# Substitutions in a minibinder against a DUF6881 protein

The target is a bacterial DUF6881 domain-containing protein.

Target sequence: MRYIRVQWNHKFPDEPVEIFSELDDAGWEIRKIEVFPDGSLGSASRMETNGPTVLGDEPVPPLDEIAADQQFKPARISREEFEEIWSRRFTPITTN

Starting binder sequence: MVSKEEVVEVAREVMKKKPKTAVMFKNEENFRVLVDLVYEVLSEKEFEEPGDAVDEIREKYRIYAKKTGKYNSTSIFIFITMSYKIVEEIFERQ

Predicted complex (target, then binder):
Amino acid sequence: MRYIRVQWNHKFPDEPVEIFSELDDAGWEIRKIEVFPDGSLGSASRMETNGPTVLGDEPVPPLDEIAADQQFKPARISREEFEEIWSRRFTPITTN
Amino acid sequence: MVSKEEVVEVAREVMKKKPKTAVMFKNEENFRVLVDLVYEVLSEKEFEEPGDAVDEIREKYRIYAKKTGKYNSTSIFIFITMSYKIVEEIFERQ
């Protein structure tokens, strides 16, 4: 298993600005969290989906290839970092 | 000025060099959309940097993917990654 974070620099209000992924050895997404510009989270696994987030139908490419475009800033992260965000996937956004 | 045939040629060469990124484009519709959008954007105006062209390609693909129900964030950054390599290679040949 590999754990990655992809920061995505864009100005779209409805696209994630940060994507956390648990990947198998072939690069397929096992679990995924998307952070949206308003601070809301979407999450997905093979067993559940929450919000607009779905697992990809294609393997994630090598990080150095993604990083060629400066709008993306990928990094490897620890399992502990991923599990912390995953545990918070149902945290409500601030409504008040 | 790039031709559509040159875009196809470059796309196939990039796919051979980047086999893991190319997986998505073994699907013929995905390959056709990739080539069509790259060609459309590069034939409409000149760009100083690959990233500027890819920004326009990204927007066209985002609209397409949402209209056809094919959207997910992984498909987007794979499409952008492949587009960037194709545009970069085309710029290097000119």

All structures and binding outcomes here come from computed models of the complex, not from measurements.

## T74L

Q: In helix 5, binder T74 hydrogen-bonds to target E29 and K32 and rests against G56. Should T74L be considered a gain-of-binding mutant?

A: No, it is predicted to lose binding, so the starting design remains the current lead. Leucine touches target E29, G56, E58 and V60, but the hydrogen bonds are gone. Extra nonpolar contact probably cannot replace a hydroxyl between charged partners.

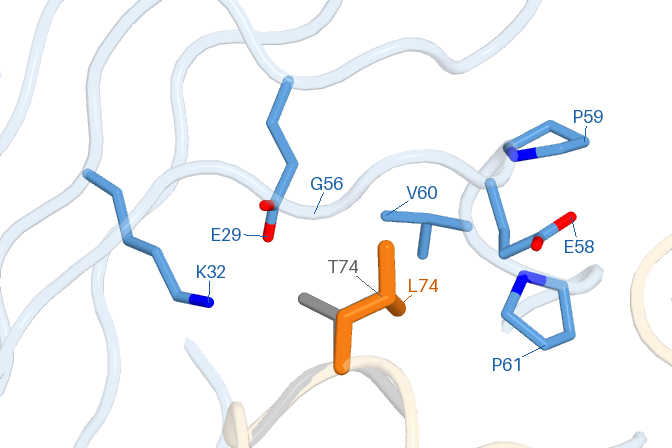
T74L near target E29, K32 and G56, with the old side chain gray, the new one orange and target residues blue. Only one of the repeated predictions is pictured each time, with dashes for its possible hydrogen bonds; the discussion ignores those that don't recur across predictions.

## K18R

Q: Binder K18, in a loop, lies against target E65. Is complex formation favoured or disfavoured by K18R?

A: Neither; predicted formation is about the same, and K18 stays. Arginine also lies against E65, suggesting that either long, positive side chain serves here.

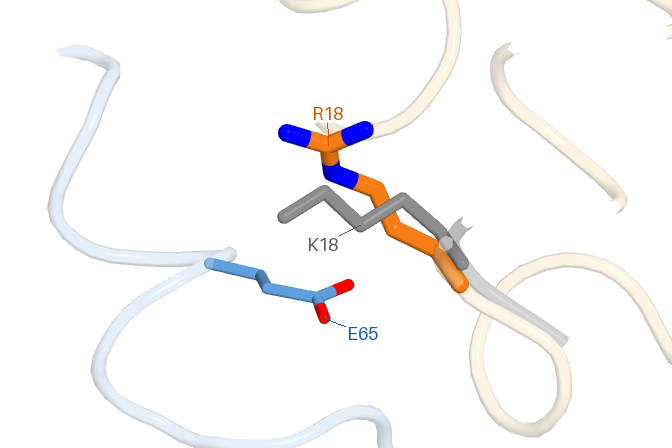
K18R beside target E65.

## R62N

Q: Binder R62, in helix 4, touches target F12 and forms salt bridges with D14 and E15. Is R62N an upgrade over the current lead?

A: No, it is a sideways move in predicted binding and is not kept. Asparagine only hydrogen-bonds to E15. New hydrogen bonds elsewhere, from binder N72 and S75 to the target's L55 backbone and D57 respectively, may offset the lost salt bridges.

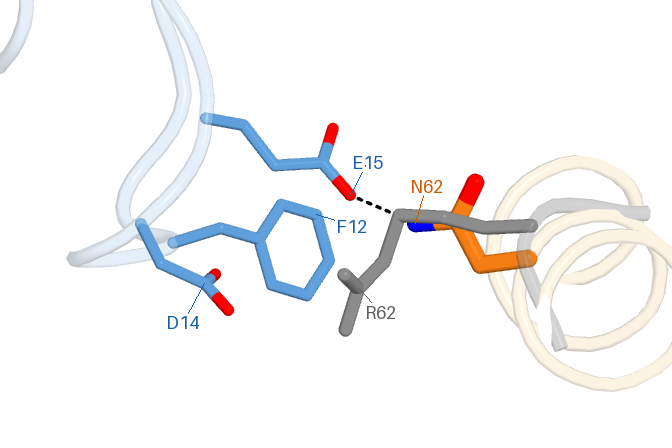
R62N with target F12, D14 and E15.

## R58Y

Q: Also in helix 4, binder R58 leans on target F12 and hydrogen-bonds to Q71. Would R58Y strengthen the binder's grip?

A: Yes, it strengthens modelled binding and becomes the current lead. Tyrosine gives up the Q71 bond but nestles against target W8, F12 and E15, hydrogen-bonding to E15. Its ring likely suits the aromatic patch while its hydroxyl satisfies the neighbouring acid.

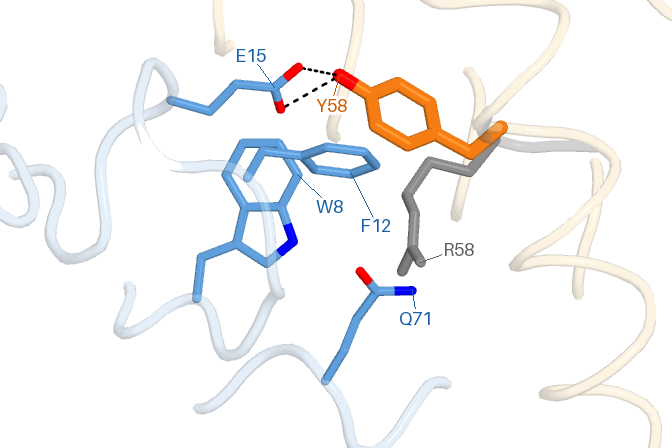
R58Y among target W8, F12, E15 and Q71.

## D55E

Q: Binder D55, in helix 4, only grazes target Q71. Does D55E count as a gain-of-binding mutant?

A: No, it loses predicted binding, and D55 stays. Glutamate finds no lasting contact with the target. A longer acidic side chain may be unwelcome near this acidic surface, though the contacts alone do not explain the loss.

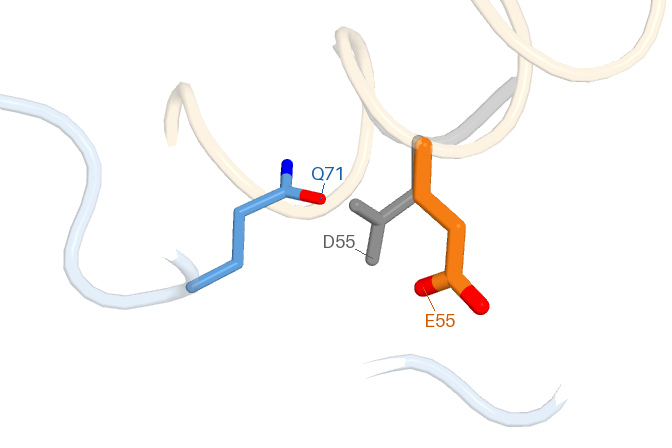
D55E near target Q71.

## N72L

Q: Binder N72, in the loop before helix 5, lightly brushes target K32, V54, G56 and D57. Does N72L favour or disfavour complex formation?

A: It strongly disfavours it in the prediction and is dropped. The mutant cannot be placed reliably on the target, so its contacts are unknown. Perhaps this loop needs a small polar residue.

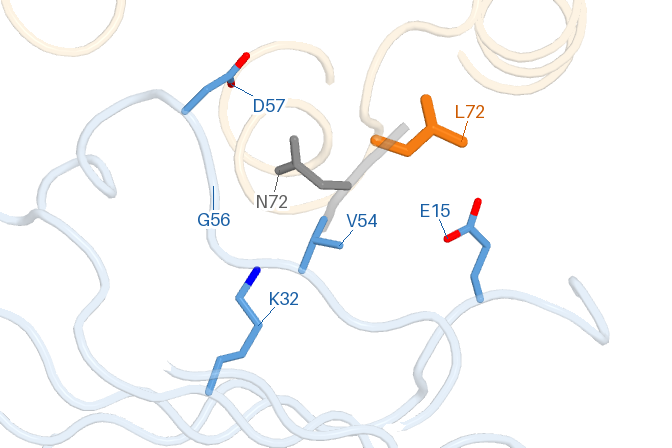
N72L with target K32, V54, G56 and D57.

## F77L

Q: In helix 5, binder F77 sits among target V6, I19, I66 and F72. Is F77L an upgrade for binding?

A: Yes, it is a predicted upgrade and joins R58Y in the current lead. Leucine keeps target V6, I66 and F72 and trades I19 for P61. Binder V23 also gains contact with target P59, and binder I80 with target W8. A smaller hydrophobic residue may let the surrounding interface settle better.

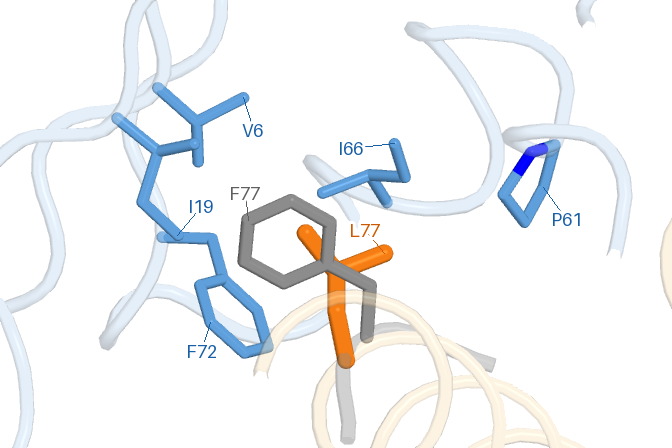
F77L among target V6, I19, P61, I66 and F72.

## Y84R

Q: Further along helix 5, binder Y84 covers target A68 and D69 and hydrogen-bonds to the A68 backbone. Would Y84R tighten the grip on the target?

A: No, computed binding stays roughly where it was, and Y84 is retained. Arginine leaves A68 but lies against D69 and forms a salt bridge with it, plausibly an even exchange for the ring's contacts.

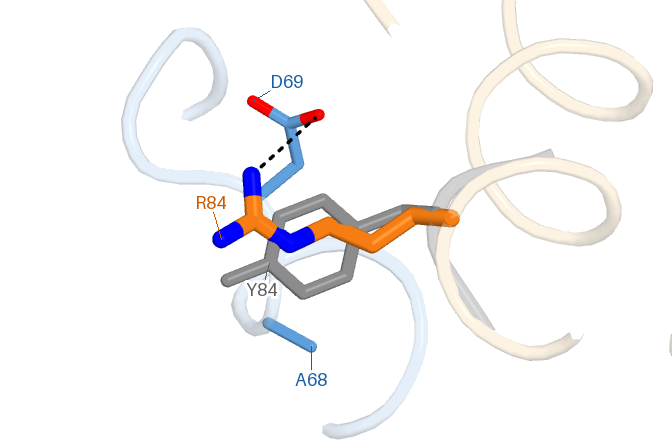
Y84R beside target A68 and D69.

## S75R

Q: Binder S75, in helix 5, makes only glancing contact with target E58. Should S75R be considered a gain-of-binding mutant?

A: No, it is predicted to be neutral and is not carried forward. Arginine forms a salt bridge with target D57. The attraction may merely repay the cost of shedding water and ordering a flexible side chain.

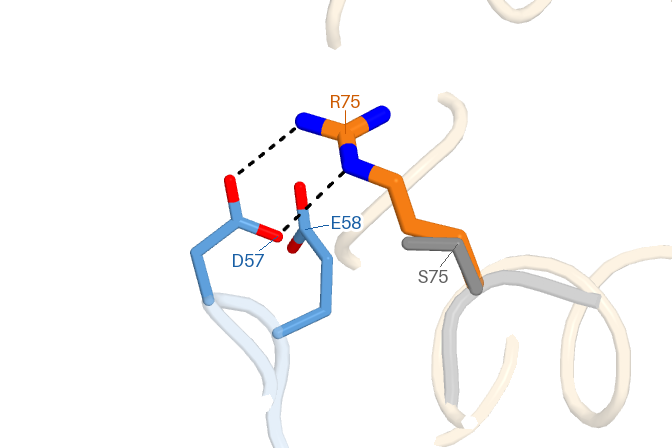
S75R near target D57 and E58.

## T21K

Q: In helix 2, binder T21 rests on target P61 and hydrogen-bonds to E65. Is complex formation favoured or disfavoured by T21K?

A: Heavily disfavoured in the model, so T21 stays. Lysine touches P61 and E65 without a hydrogen bond or salt bridge. Nearby, binder K20 and V23 lose target P62 and P59 respectively. The long side chain probably disrupts a close fit along this proline-rich loop.

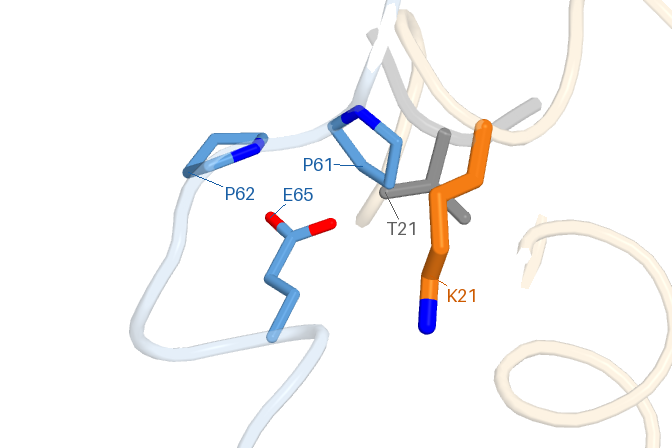
T21K with target P61, P62 and E65.

## Y84K

Q: Binder Y84 still lies over target A68 and D69, bonded to the A68 backbone. Is Y84K an upgrade over the current lead?

A: No, it is a predicted downgrade and is set aside. Lysine keeps the backbone bond and touches D69, but packing against A68 is lost, as is the bond from binder Y58 to target E15. Unlike arginine, it forms no salt bridge, which may leave the missing ring uncompensated.

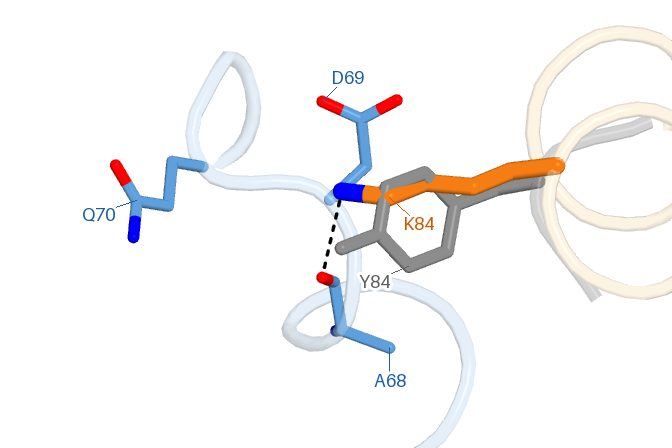
Y84K beside target A68, D69 and Q70.

## N72Y

Q: In the current lead, loop residue N72 contacts target V54 and hydrogen-bonds to the L55 backbone. Would N72Y strengthen the binder's hold?

A: No, it weakens the predicted grip, and N72 stays. Tyrosine keeps V54 but loses the backbone bond, while binder T74 parts from target G56. As with leucine, a larger, more hydrophobic side chain seems to suit this loop poorly.

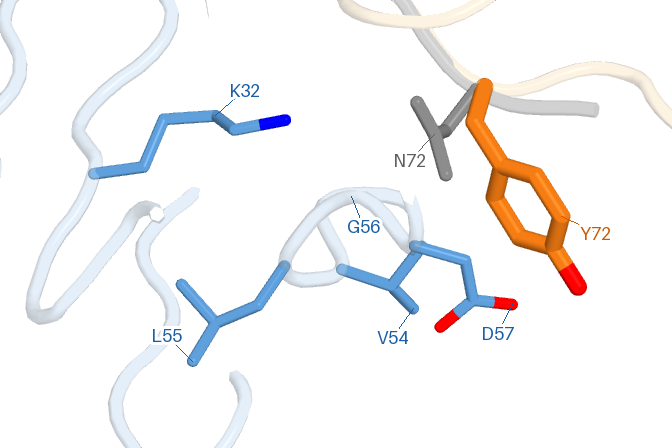
N72Y near target V54, L55 and G56.

## K85F

Q: Binder K85, in helix 5, has no consistent contact with the target. Is K85F a gain-of-binding mutant?

A: Yes, it gains predicted binding and enters the current lead alongside R58Y/F77L. Phenylalanine lies against E65 and A68 on a target helix. Covering their nonpolar atoms apparently outweighs losses elsewhere, including the bond from binder Y58 to target E15.

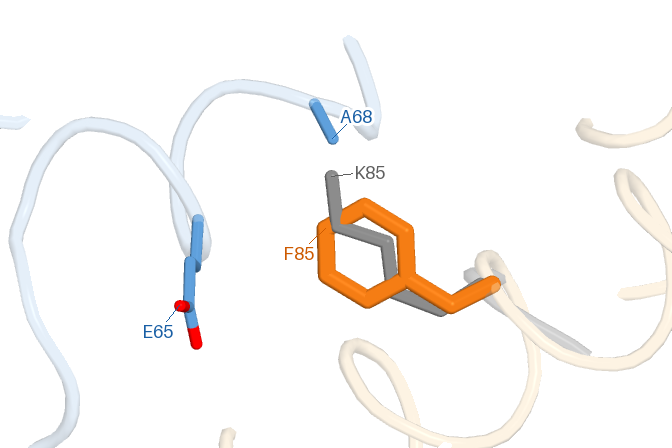
K85F beside target E65 and A68.

## N72T

Q: Binder N72 now holds the target only through its hydrogen bond to the L55 backbone. Does N72T favour or disfavour the complex?

A: Neither; modelled formation is essentially unaffected, and N72 remains. Threonine exchanges that bond for contact with target V54 and G56. Set against leucine and tyrosine, it suggests that being small and polar matters more than this particular bond.

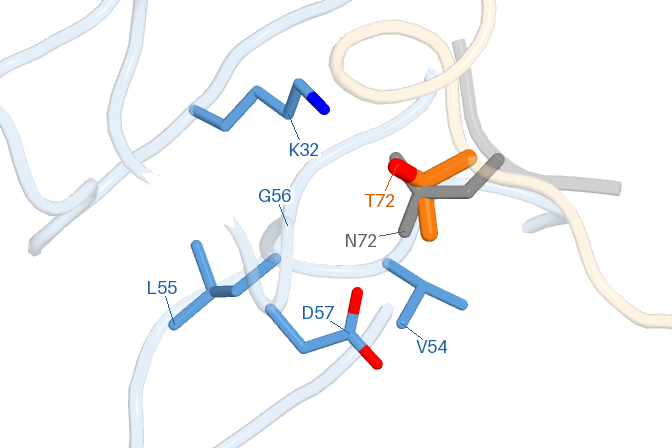
N72T near target V54, L55 and G56.

## I76A

Q: In helix 5, binder I76 presses against target W8. Is I76A an upgrade for binding?

A: Yes, it is a computed upgrade and is added to the current lead. Alanine hardly reaches W8, but binder Y58 regains its hydrogen bond and packing with target E15, and binder S73 meets target P16. Removing bulk may give these neighbours room to fit.

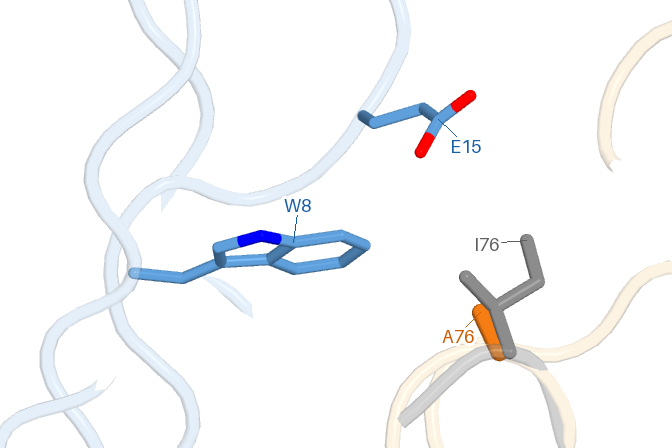
I76A with target W8 and E15.

## I78G

Q: Binder I78, also in helix 5, rests against target E58 and P61. Would I78G strengthen the grip?

A: No, expected binding stays about level, and I78 is kept. Glycine only skims P61, and binder L77 loses target V6, P61 and I66. A new hydrogen bond from binder N72 to target K32 may compensate, but the contacts do not fully explain this tolerance.

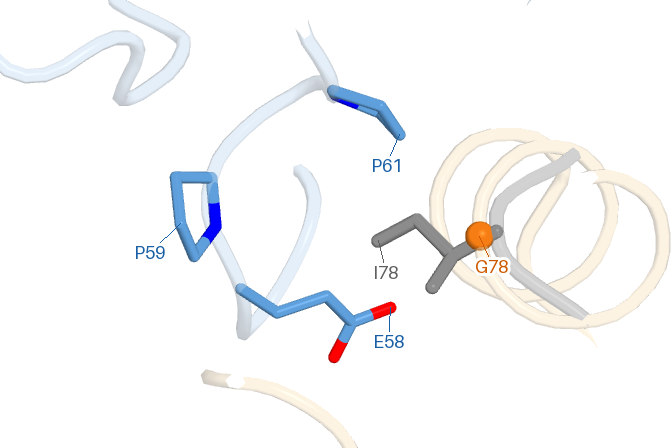
I78G near target E58, P59 and P61.

## The final design and what the target wants

The best design is R58Y/I76A/F77L/K85F. It is predicted to bind far better than the start, with a confidently modelled interface.

Final binder sequence: MVSKEEVVEVAREVMKKKPKTAVMFKNEENFRVLVDLVYEVLSEKEFEEPGDAVDEIYEKYRIYAKKTGKYNSTSALIFITMSYFIVEEIFERQ

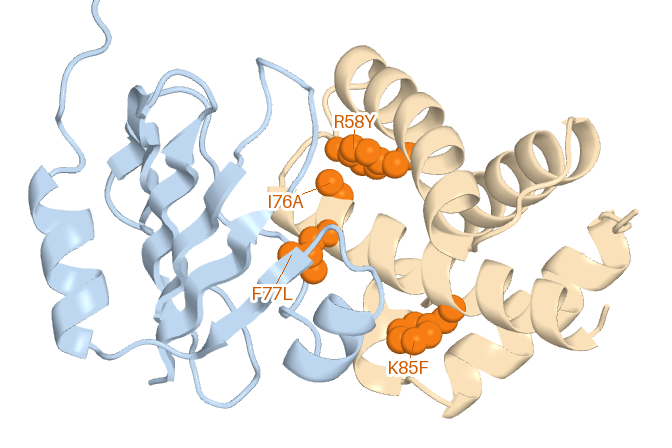
The final complex, with the target pale blue, the binder pale orange and the R58Y/I76A/F77L/K85F side chains as orange spheres.

The predictions favour well-fitted hydrophobic side chains along binder helix 5: leucine at 77 against target V6, P61, I66 and F72, phenylalanine at 85 over target E65 and A68, and a small alanine at 76. In helix 4, they favour tyrosine at 58, which meets both the aromatic W8 and F12 and the acidic E15 of the target.

Around these, the models prefer compact polar residues: binder T21 bonded to target E65, binder T74 bonded to target E29 and K32, and asparagine or threonine at binder position 72. Position 84 accepts tyrosine or arginine, while 18, 62, 75 and 78 tolerate the substitutions tried.

The binder substitutions to avoid, by prediction, are bulky hydrophobic residues at 72, leucine at 74, lysine at 21 or 84, and glutamate at 55. Although the site is acidic, no added positive charge improves modelled binding, so fit appears to matter more than charge.